The target is pseudoazurin, a bacterial protein.

Target sequence: MKKYLTKTLFLVVCAFSVVSHAAEHTVKMLNSGKNGSMVFEPAVLKVSVGDTVKFEATDGGHNSASIPGLIPAGAKAWQGNLNQDIAVKFDKEGVYVYQCTPHVVLAMVGVVVVGDATNLEEIKQSSAQLQKSFVMNQDRLGTYLATLK

Starting minibinder sequence: EEEESEEEEEEEDEKLLERLLEAIGHLVKEIESMFKRGPEDIDEIEEMLNILRELIRLYQKRKPGDPEIEKAADKLKEWRKELKEMKEAKEAQ

A model of the two together, with the target as the first chain:
């Protein structure tokens, strides 16, 4: 048996490590929670590429929707209906800011970080206009983003 | 210095009023639904009514006497009376 057969066997063993199972995470949509009124919980969620997040309609009157311009370039947007759960698969690395559409002026927003926060500085700059629209909890989004590197 | 700066500020105020009205409308619907189900948590209802009151106040400050908000303001008054009665009934137990 030549040495080349041993090298081929090693390559086959490495192929098995590709069958990793993606995780599923839950974010609750709440009237009141740890970070105050009109919140997603957890408010800042770190996940891996390929993971799914279920936005759960725990309390009534809420949805989950990505905010245009506040997701990674080339990432897929989402728009949930009020009072309905929505599951979103995250295939693009970076920072995503999302909202409850009718309650955005109350800073009902959340953050998902997929892998590394590669676009964090762009998100901090681009979210400034959104933060001006808040009439309550005006520091909330800035506080969330400051927890990231 | 620029007329564009004033027009941009007026457009931002109009957008804010629209967003306030949308949030007020959705809060009214949710609070109404909470009362129909029967109030399970007096503290949660009070928190929702406090938010509704603040949003109505912010709207009326910018656009006094606007009939768009009158239904919501009337419902707020009605619900605050109901909340007071519920708190008094709970204390009497």
């Amino acid at each position: 048996m030549k040495k080349y057969l041993t090298k081929t066997l090693f390559l086959v063993v490495c192929a098995f490590s590709v069958v990793s199972h993606a995780a599923e995470h839950t974010v609750k949509m709440l009237n009141s929670g740890k970070n105050g009124s009109m919140v997603f919980e957890p408010a800042v969620l770190k996940v891996s590429v390929g993971d799914t997040v279920k936005f759960e309609a725990t309390d009534g009157g809420h949805n989950s929707a990505s905010i245009p311009g506040l997701i990674p370039a080339g990432a897929k947007a989402w728009q949930g209906n009020l009072n309905q759960d929505i599951a979103v698969k995250f295939d693009k690395e970076g920072v995503y800011v999302y909202q409850c559409t009718p309650h955005v002026v109350l800073a009902m927003v959340g953050v998902v970080v997929v892998g590394d926060a590669t676009n964090l500085e762009e998100i901090k700059q681009s979210s400034a206009q959104l933060q001006k629209s808040f009439v309550m909890n005006q520091d909330r989004l800035g506080t969330y983003l400051a927890t990231l590197k | 210095e620029e007329e564009e700066s004033e027009e941009e500020e007026e457009e931002e105020d109009e957008k804010l009023l629209e967003r306030l009205l949308e949030a007020i409308g959705h809060l009214v619907k949710e609070i109404e639904s909470m009362f129909k189900r029967g109030p399970e948590d007096i503290d949660e209802i009070e928190e929702m009514l406090n938010i509704l009151r603040e949003l109505i106040r912010l709207y009326q400050k910018r656009k006094p006497g606007d009939p768009e908000i009158e239904k919501a303001a009337d419902k707020l008054k009605e619900w605050r009376k109901e909340l007071k009665e519920m708190k008094e009934a709970k204390e009497a137990q």

Every structure here is a computer model of the binder with its target, and every binding outcome is a prediction from those models, not a measurement.

Q: What happens with the binder substitutions Glu44Gln, Leu55Phe and Leu58Gln? All lie on helix 2. Glu44 hydrogen-bonds to target Asn31 near the like-charged Asp59, Leu55 rests against target Leu106 and Met136, and Leu58 against Val135.

A: Computed binding goes down sharply, and the starting design remains the running best. The mutant has no reliable pose to inspect. Any relief of charge repulsion may be outweighed by a bulky ring and a polar amide meeting a hydrophobic patch.

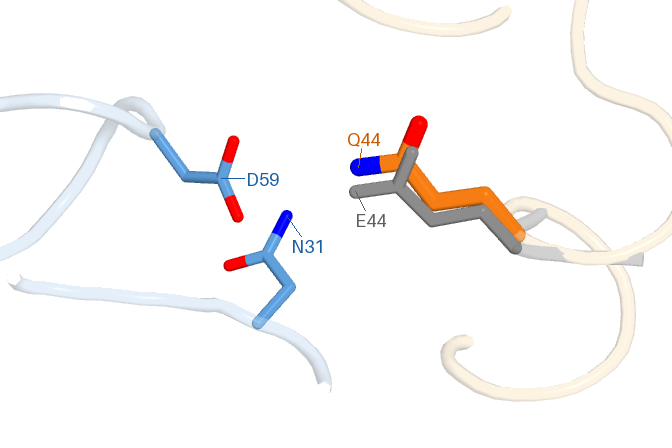
Glu44Gln is overlaid on the earlier pose near target Asn31 and Asp59, with the old side chain gray, the new one orange and target residues blue. Only one of the repeated predictions is pictured each time, with dashes for its possible hydrogen bonds; the discussion ignores those that don't recur across predictions.

Q: How about Arg19Tyr, Glu22Asp and Leu55Tyr? On helix 1, Arg19 touches target Val105 and Glu22 touches Pro102, while Leu55 meets Leu106 and Met136.

A: Again there is a large drop in computed binding, with no trustworthy placement. Both mutants so far put an aromatic ring at 55, which may not fit where leucine does, though neither isolates it.

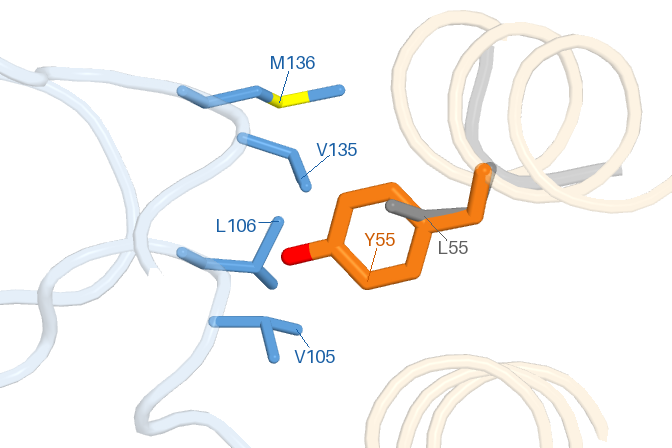
Leu55Tyr is overlaid on the earlier pose near target Val105, Leu106, Val135 and Met136.

Q: What do Glu22Tyr, Leu27Glu and Glu54Ala do? Glu22 lies against target Pro102, Leu27 grazes Met38, and Glu54 leans on Met136.

A: Computed binding holds about level, so none is kept. Tyr22 covers target Thr101 and Pro102, Glu27 hydrogen-bonds to His103, and the binder's His26 reaches Gly61 and Leu82. But Ala54 hardly reaches Met136, and the binder's Glu47, Met48 and Ile51 lose contacts. Gains on helix 1 probably offset losses on helix 2.

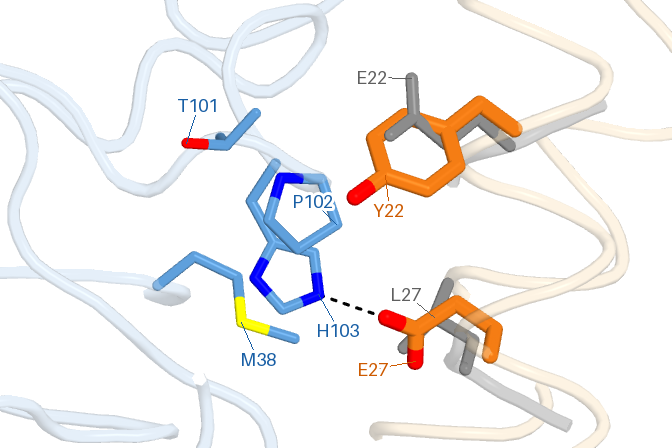
Glu22Tyr and Leu27Glu appear with target Met38, Thr101, Pro102 and His103.

Q: And Arg19Leu, Leu27Ala and Glu44Lys? Arg19 contacts target Val105, Leu27 brushes Met38, and Glu44 bonds to Asn31 close to Asp59.

A: This mutant sends computed binding far down and yields no dependable pose. Lysine might attract target Asp59, but it cannot accept a hydrogen bond as glutamate can. That is one possible cost among three simultaneous changes.

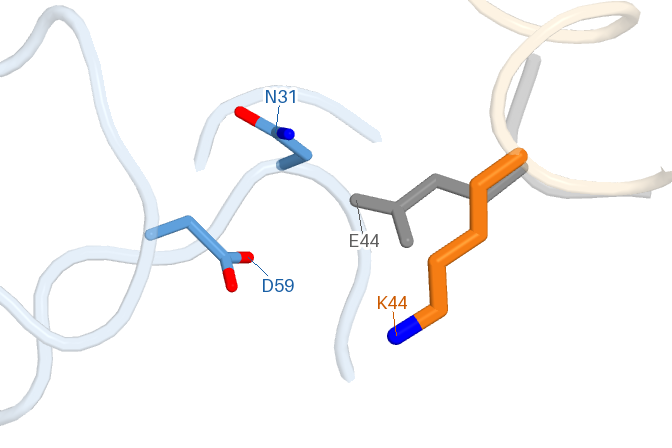
Glu44Lys is overlaid on the earlier pose near target Asn31 and Asp59.

Q: What follows from Glu12Asn, Glu22Lys and Leu55Phe? Glu12, on helix 1, has no stable partner, Glu22 touches target Pro102, and Leu55 sits against Leu106 and Met136.

A: Computed binding falls steeply, and the binder's placement is uncertain. A ring at 55 has now fared poorly with different companions, strengthening the suspicion that it crowds this patch.

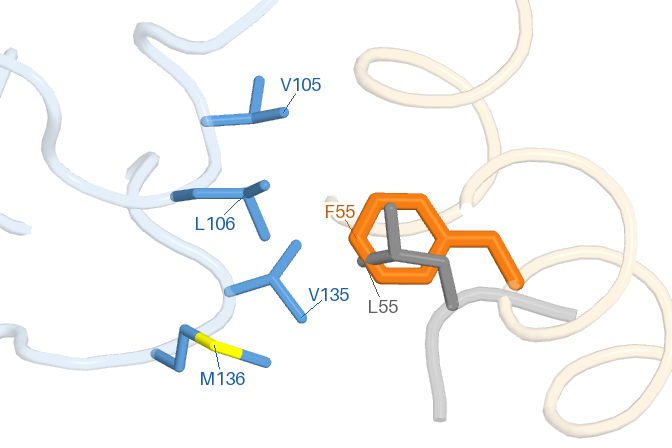
Leu55Phe is shown with target Val105, Leu106, Val135 and Met136.

Q: Where do Glu12Tyr, His26Arg and Glu44Pro lead? Glu12 is unengaged, His26 on helix 1 rests against target Pro102, and Glu44 bonds to Asn31.

A: They lead to a large fall in computed binding. Tyr12 and Arg26 hydrogen-bond to the backbone of target Lys132 and Pro102, respectively, but Pro44 only skims Asn31. The binder also loses contacts from Glu30 to Gly60, Ile51 to Leu106, and the bond from Glu47 to Ser32. Proline lacks a polar side chain and can distort a helix, so it may cost more than the new bonds repay.

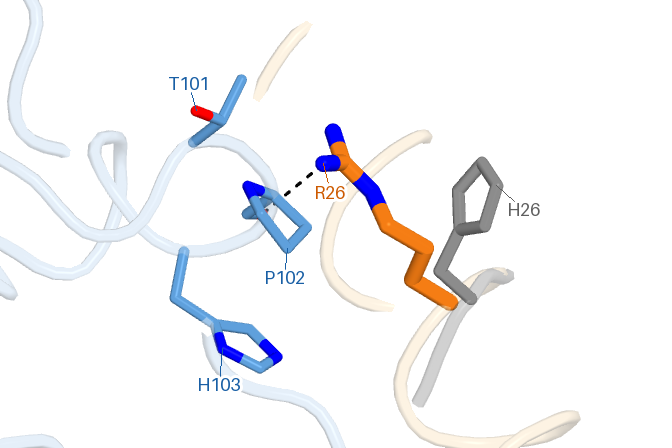
His26Arg appears with target Thr101, Pro102 and His103, with the old binder laid onto the new pose.

Q: What of Glu12Asp, Glu30Asp, Glu47Asp and Leu58Glu? Glu12 has no partner, Glu30 on helix 1 touches target Gly60, Glu47 on helix 2 hydrogen-bonds to Ser32 and Ser37, and Leu58 meets Val135.

A: Computed binding is essentially unchanged, and the running best stands. Asp12 bonds to target Gln129 and Glu58 still touches Val135, while the shorter Asp30 barely reaches the target and Asp47 lets go of the serines. Those serine bonds appear dispensable, at least with a new bond elsewhere.

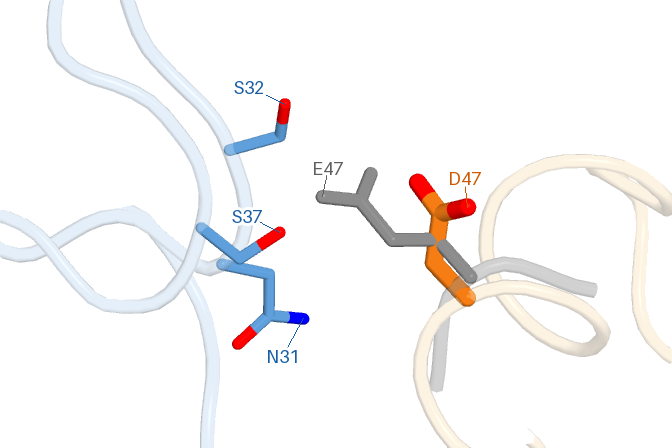
Glu47Asp is shown with target Asn31, Ser32 and Ser37.

Q: How does helix 1 take Leu16Ile, Leu20Ser, Leu27Tyr and Glu30Tyr? Leu16 grazes target Ser133 and Val135, Leu20 presses against Val135, Leu27 brushes Met38, and Glu30 touches Gly60.

A: Down goes computed binding, by a wide margin, with no credible pose. Serine probably gives up hydrophobic cover of target Val135, and the tyrosines may be too bulky.

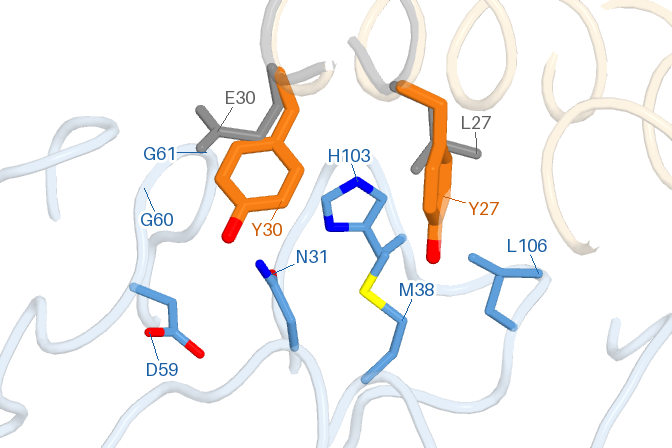
Glu30Tyr and Leu27Tyr are overlaid on the earlier pose near target Met38, Gly60, Gly61 and His103.

Q: What about Leu16Ile, Glu47Tyr, Ile51Lys and Leu55Ile? Leu16 skims target Ser133 and Val135, and Glu47 bonds to Ser32 and Ser37. On helix 2, Ile51 nestles among Met38, Leu106 and Met136, and Leu55 shares the last two.

A: Computed binding drops heavily, and the models give no reliable complex. Lys51 is a natural suspect, since burying a charge among hydrophobic side chains is costly, but the others may contribute.

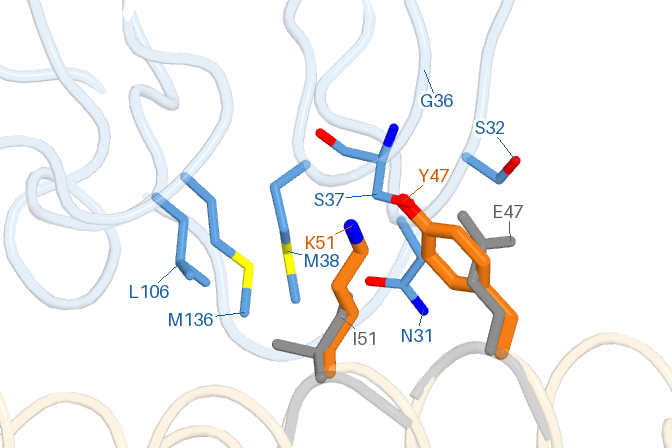
Glu47Tyr and Ile51Lys are overlaid on the earlier pose near target Ser32, Ser37, Met38, Leu106 and Met136.

Q: What comes of Leu16Met, Leu27Val, Glu44Val and Leu55Met? Leu16 lightly touches target Ser133 and Val135, Leu27 grazes Met38, Glu44 bonds to Asn31, and Leu55 meets Leu106 and Met136.

A: The result is a large decline in computed binding. Met16 settles against target Val135, but Val44 cannot bond to Asn31, Met55 keeps only Leu106, and the binder's Ile51 loses Leu106. Helix 2 seems to sit less snugly, even with hydrophobic replacements.

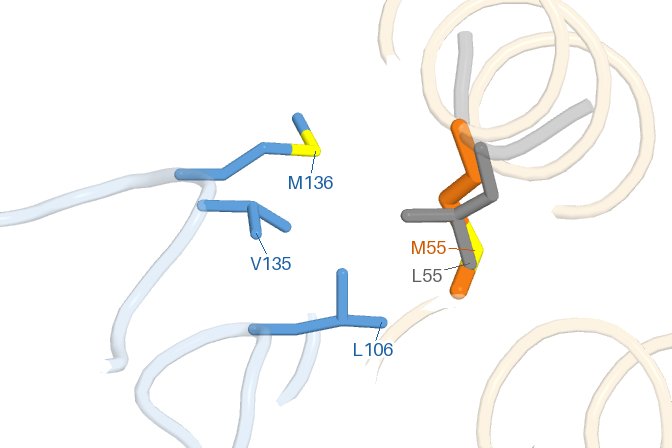
Leu55Met is shown with target Leu106, Val135 and Met136.

Q: How do Glu22Arg, Ala23Thr and Glu54Phe fare? Glu22 touches target Pro102, Ala23 on helix 1 just reaches Pro102 and Val105, and Glu54 leans on Met136.

A: Computed binding goes up, and this mutant becomes the running best. Thr23 hydrogen-bonds to the backbone of target Pro102 and fits against Val105 and Leu106. Phe54 covers Val135 and Met136, though the binder's Leu55 loses Met136, and Arg22 has no steady partner. Threonine's hydroxyl and methyl suit a mixed surface, and phenylalanine suits a greasy one, so these probably supply the gain, in unknown shares.

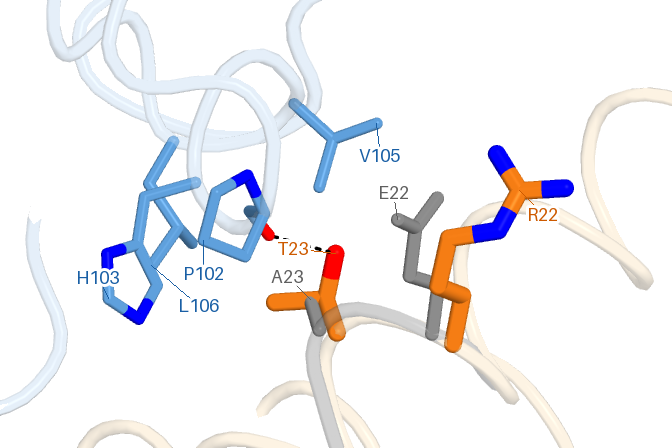
Ala23Thr and Glu22Arg appear with target Pro102, His103, Val105 and Leu106.

Q: From there, what do Leu20Glu, Glu30Asp, Glu47Gln and Met48Val bring? Leu20 contacts target Val135, Glu30 touches Gly60, Glu47 bonds to Ser32 and Ser37, and Met48 on helix 2 lies against Asn31 and Met38.

A: Computed binding sinks a long way, leaving no convincing pose. Asp30 and losing the serine bonds were tolerated earlier, so suspicion falls more on the charge at 20 or the shorter side chain at 48.

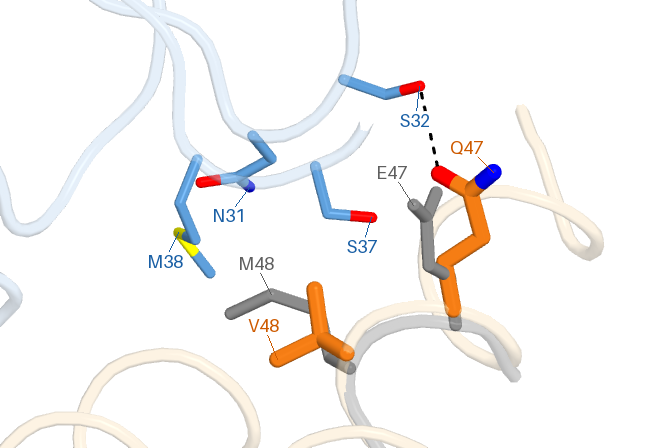
Glu47Gln and Met48Val are shown with target Asn31, Ser32, Ser37 and Met38.

Q: And Arg19Leu, Glu30Gln, Gly38Glu and Leu58Val? Arg19 touches target Val105, Glu30 touches Gly60, the binder's Gly38 sits in a loop without target contact, and Leu58 meets Val135.

A: With these, computed binding rises, and all four enter the running best. Gln30 hydrogen-bonds to target His103 and the Gly60 backbone, and lies against Gly61. Leu19 keeps Val105, Val58 only grazes Val135, and Glu38 stays unengaged. The binder's His26 bonds to the Gly61 backbone and Leu16 closes on Ser133 and Val135, though Ile51 loses Met38. Unlike glutamate, glutamine can donate a hydrogen bond to a backbone carbonyl, a plausible but unisolated source of the gain.

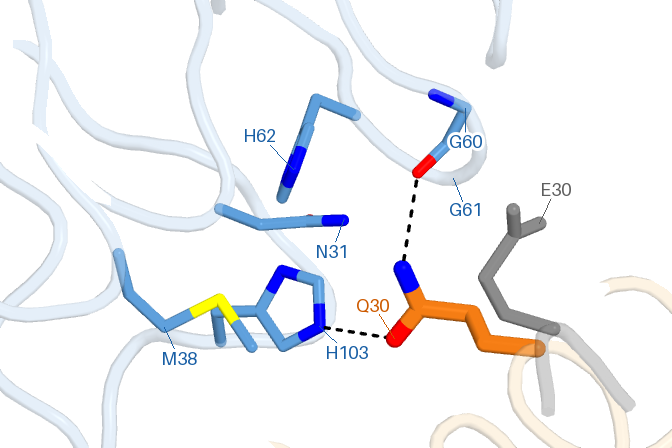
Glu30Gln is shown with target Gly60, Gly61, His62 and His103.

Q: What happens with Leu16Phe, Thr23Ile, Glu44Asp and Leu55Ile? Leu16 meets target Ser133 and Val135, Thr23 bonds to Pro102 and touches Val105 and Leu106, Glu44 bonds to Asn31, and Leu55 touches Leu106.

A: Computed binding goes far down. Ile23, lacking a hydroxyl, keeps only target Val105, and Asp44 loses Asn31 while remaining near Asp59. Ile55 retains Leu106, Phe16 keeps only Val135, and the binder's Leu20 loses Val135. The missing hydrogen bonds probably matter, along with looser packing.

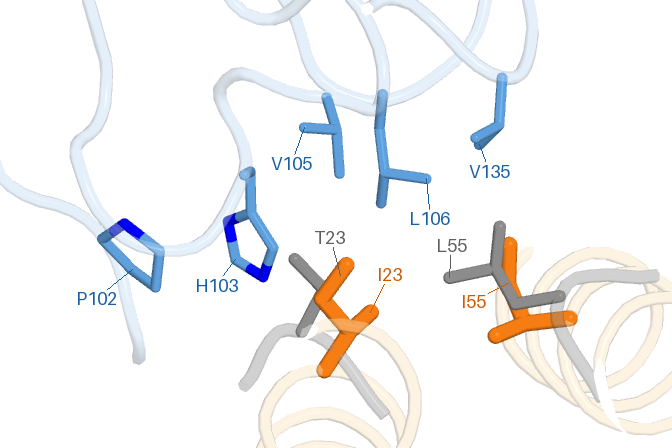
Thr23Ile and Leu55Ile appear with target Pro102, Val105, Leu106 and Val135.

Q: How about Glu4Leu, Leu27Ala and Lys29Trp on helix 1? Glu4 and Lys29 have no steady partners, and Leu27 brushes target Met38 and His103.

A: Computed binding stays about the same, so none is carried forward. Trp29 reaches target Gly61, Leu4 and Ala27 make no lasting contact, and the binder's Ile51 loses Met136. These positions seem peripheral. With Ala27 tolerated here and Leu19 already adopted, Lys44 looks the likelier cause of the fourth mutant's drop.

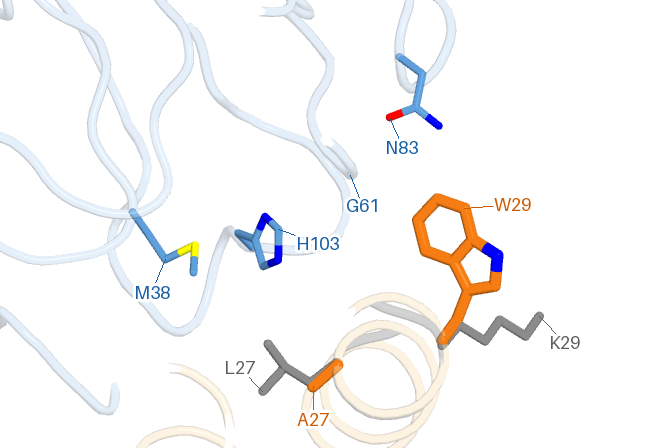
Lys29Trp and Leu27Ala are shown with target Met38, Gly61, Asn83 and His103.

Q: What do Thr23His, Leu27His, Phe54Ile and Leu55Ile do? Thr23 bonds to target Pro102 beside Val105 and Leu106, Leu27 grazes Met38 and His103, Phe54 covers Val135 and Met136, and Leu55 touches Leu106.

A: There is a steep loss of computed binding, and no dependable pose. Histidine may be too large for threonine's niche, and the isoleucines may fit the hydrophobic patch less well.

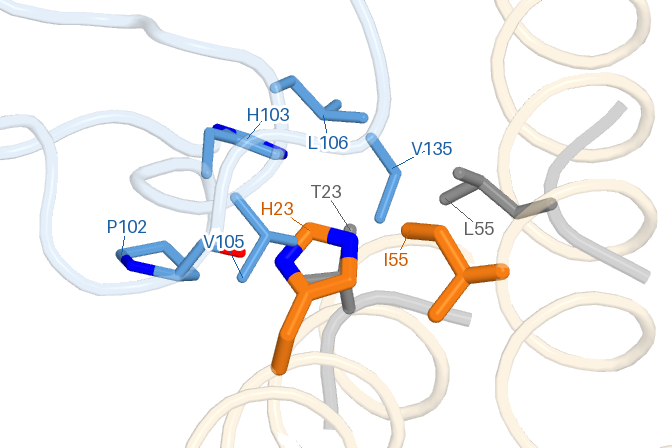
Thr23His and Leu55Ile appear with target Pro102, His103, Val105, Leu106 and Val135.

The best design overall is the thirteenth mutant, carrying Arg19Leu, Glu22Arg, Ala23Thr, Glu30Gln, Gly38Glu, Glu54Phe and Leu58Val. Its computed binding is above that of the start, and its interface is modelled with confidence.

Final sequence: EEEESEEEEEEEDEKLLELLLRTIGHLVKQIESMFKREPEDIDEIEEMLNILRFLIRVYQKRKPGDPEIEKAADKLKEWRKELKEMKEAKEAQ

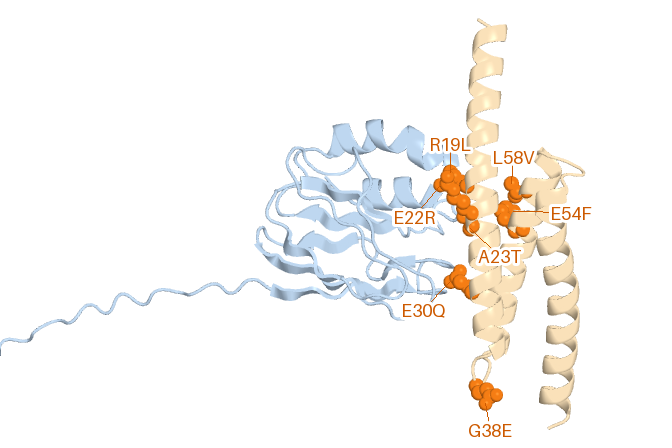
The whole final complex shows the target in pale blue, the binder in pale orange, and side chains that differ from the start as orange spheres.

The predictions favor a binder that covers the target's hydrophobic residues and hydrogen-bonds to the neighboring loops. On helix 1, leucines at 16, 19 and 20 cover target Val135 and Val105. A small hydroxyl-bearing Thr23 bonds to the Pro102 backbone, while the polar His26 and Gln30 engage the backbone of Gly61 and Gly60, along with His103. On helix 2, Met48, Ile51, Phe54 and Leu55 supply hydrophobic contact across target Met38, Leu106, Val135 and Met136. Glu44 bonds to Asn31 and is favored despite nearby Asp59, whereas Glu47's bond to Ser37 seems more negotiable.

The predictions disfavor polar or charged residues at 20 and 51, larger side chains in place of Thr23, and replacing Glu44 or Leu55: every mutant with such a change has far lower computed binding. An aromatic ring appears welcome at 54 but not next door at 55. Since substitutions always come in groups, each of these preferences is an inference.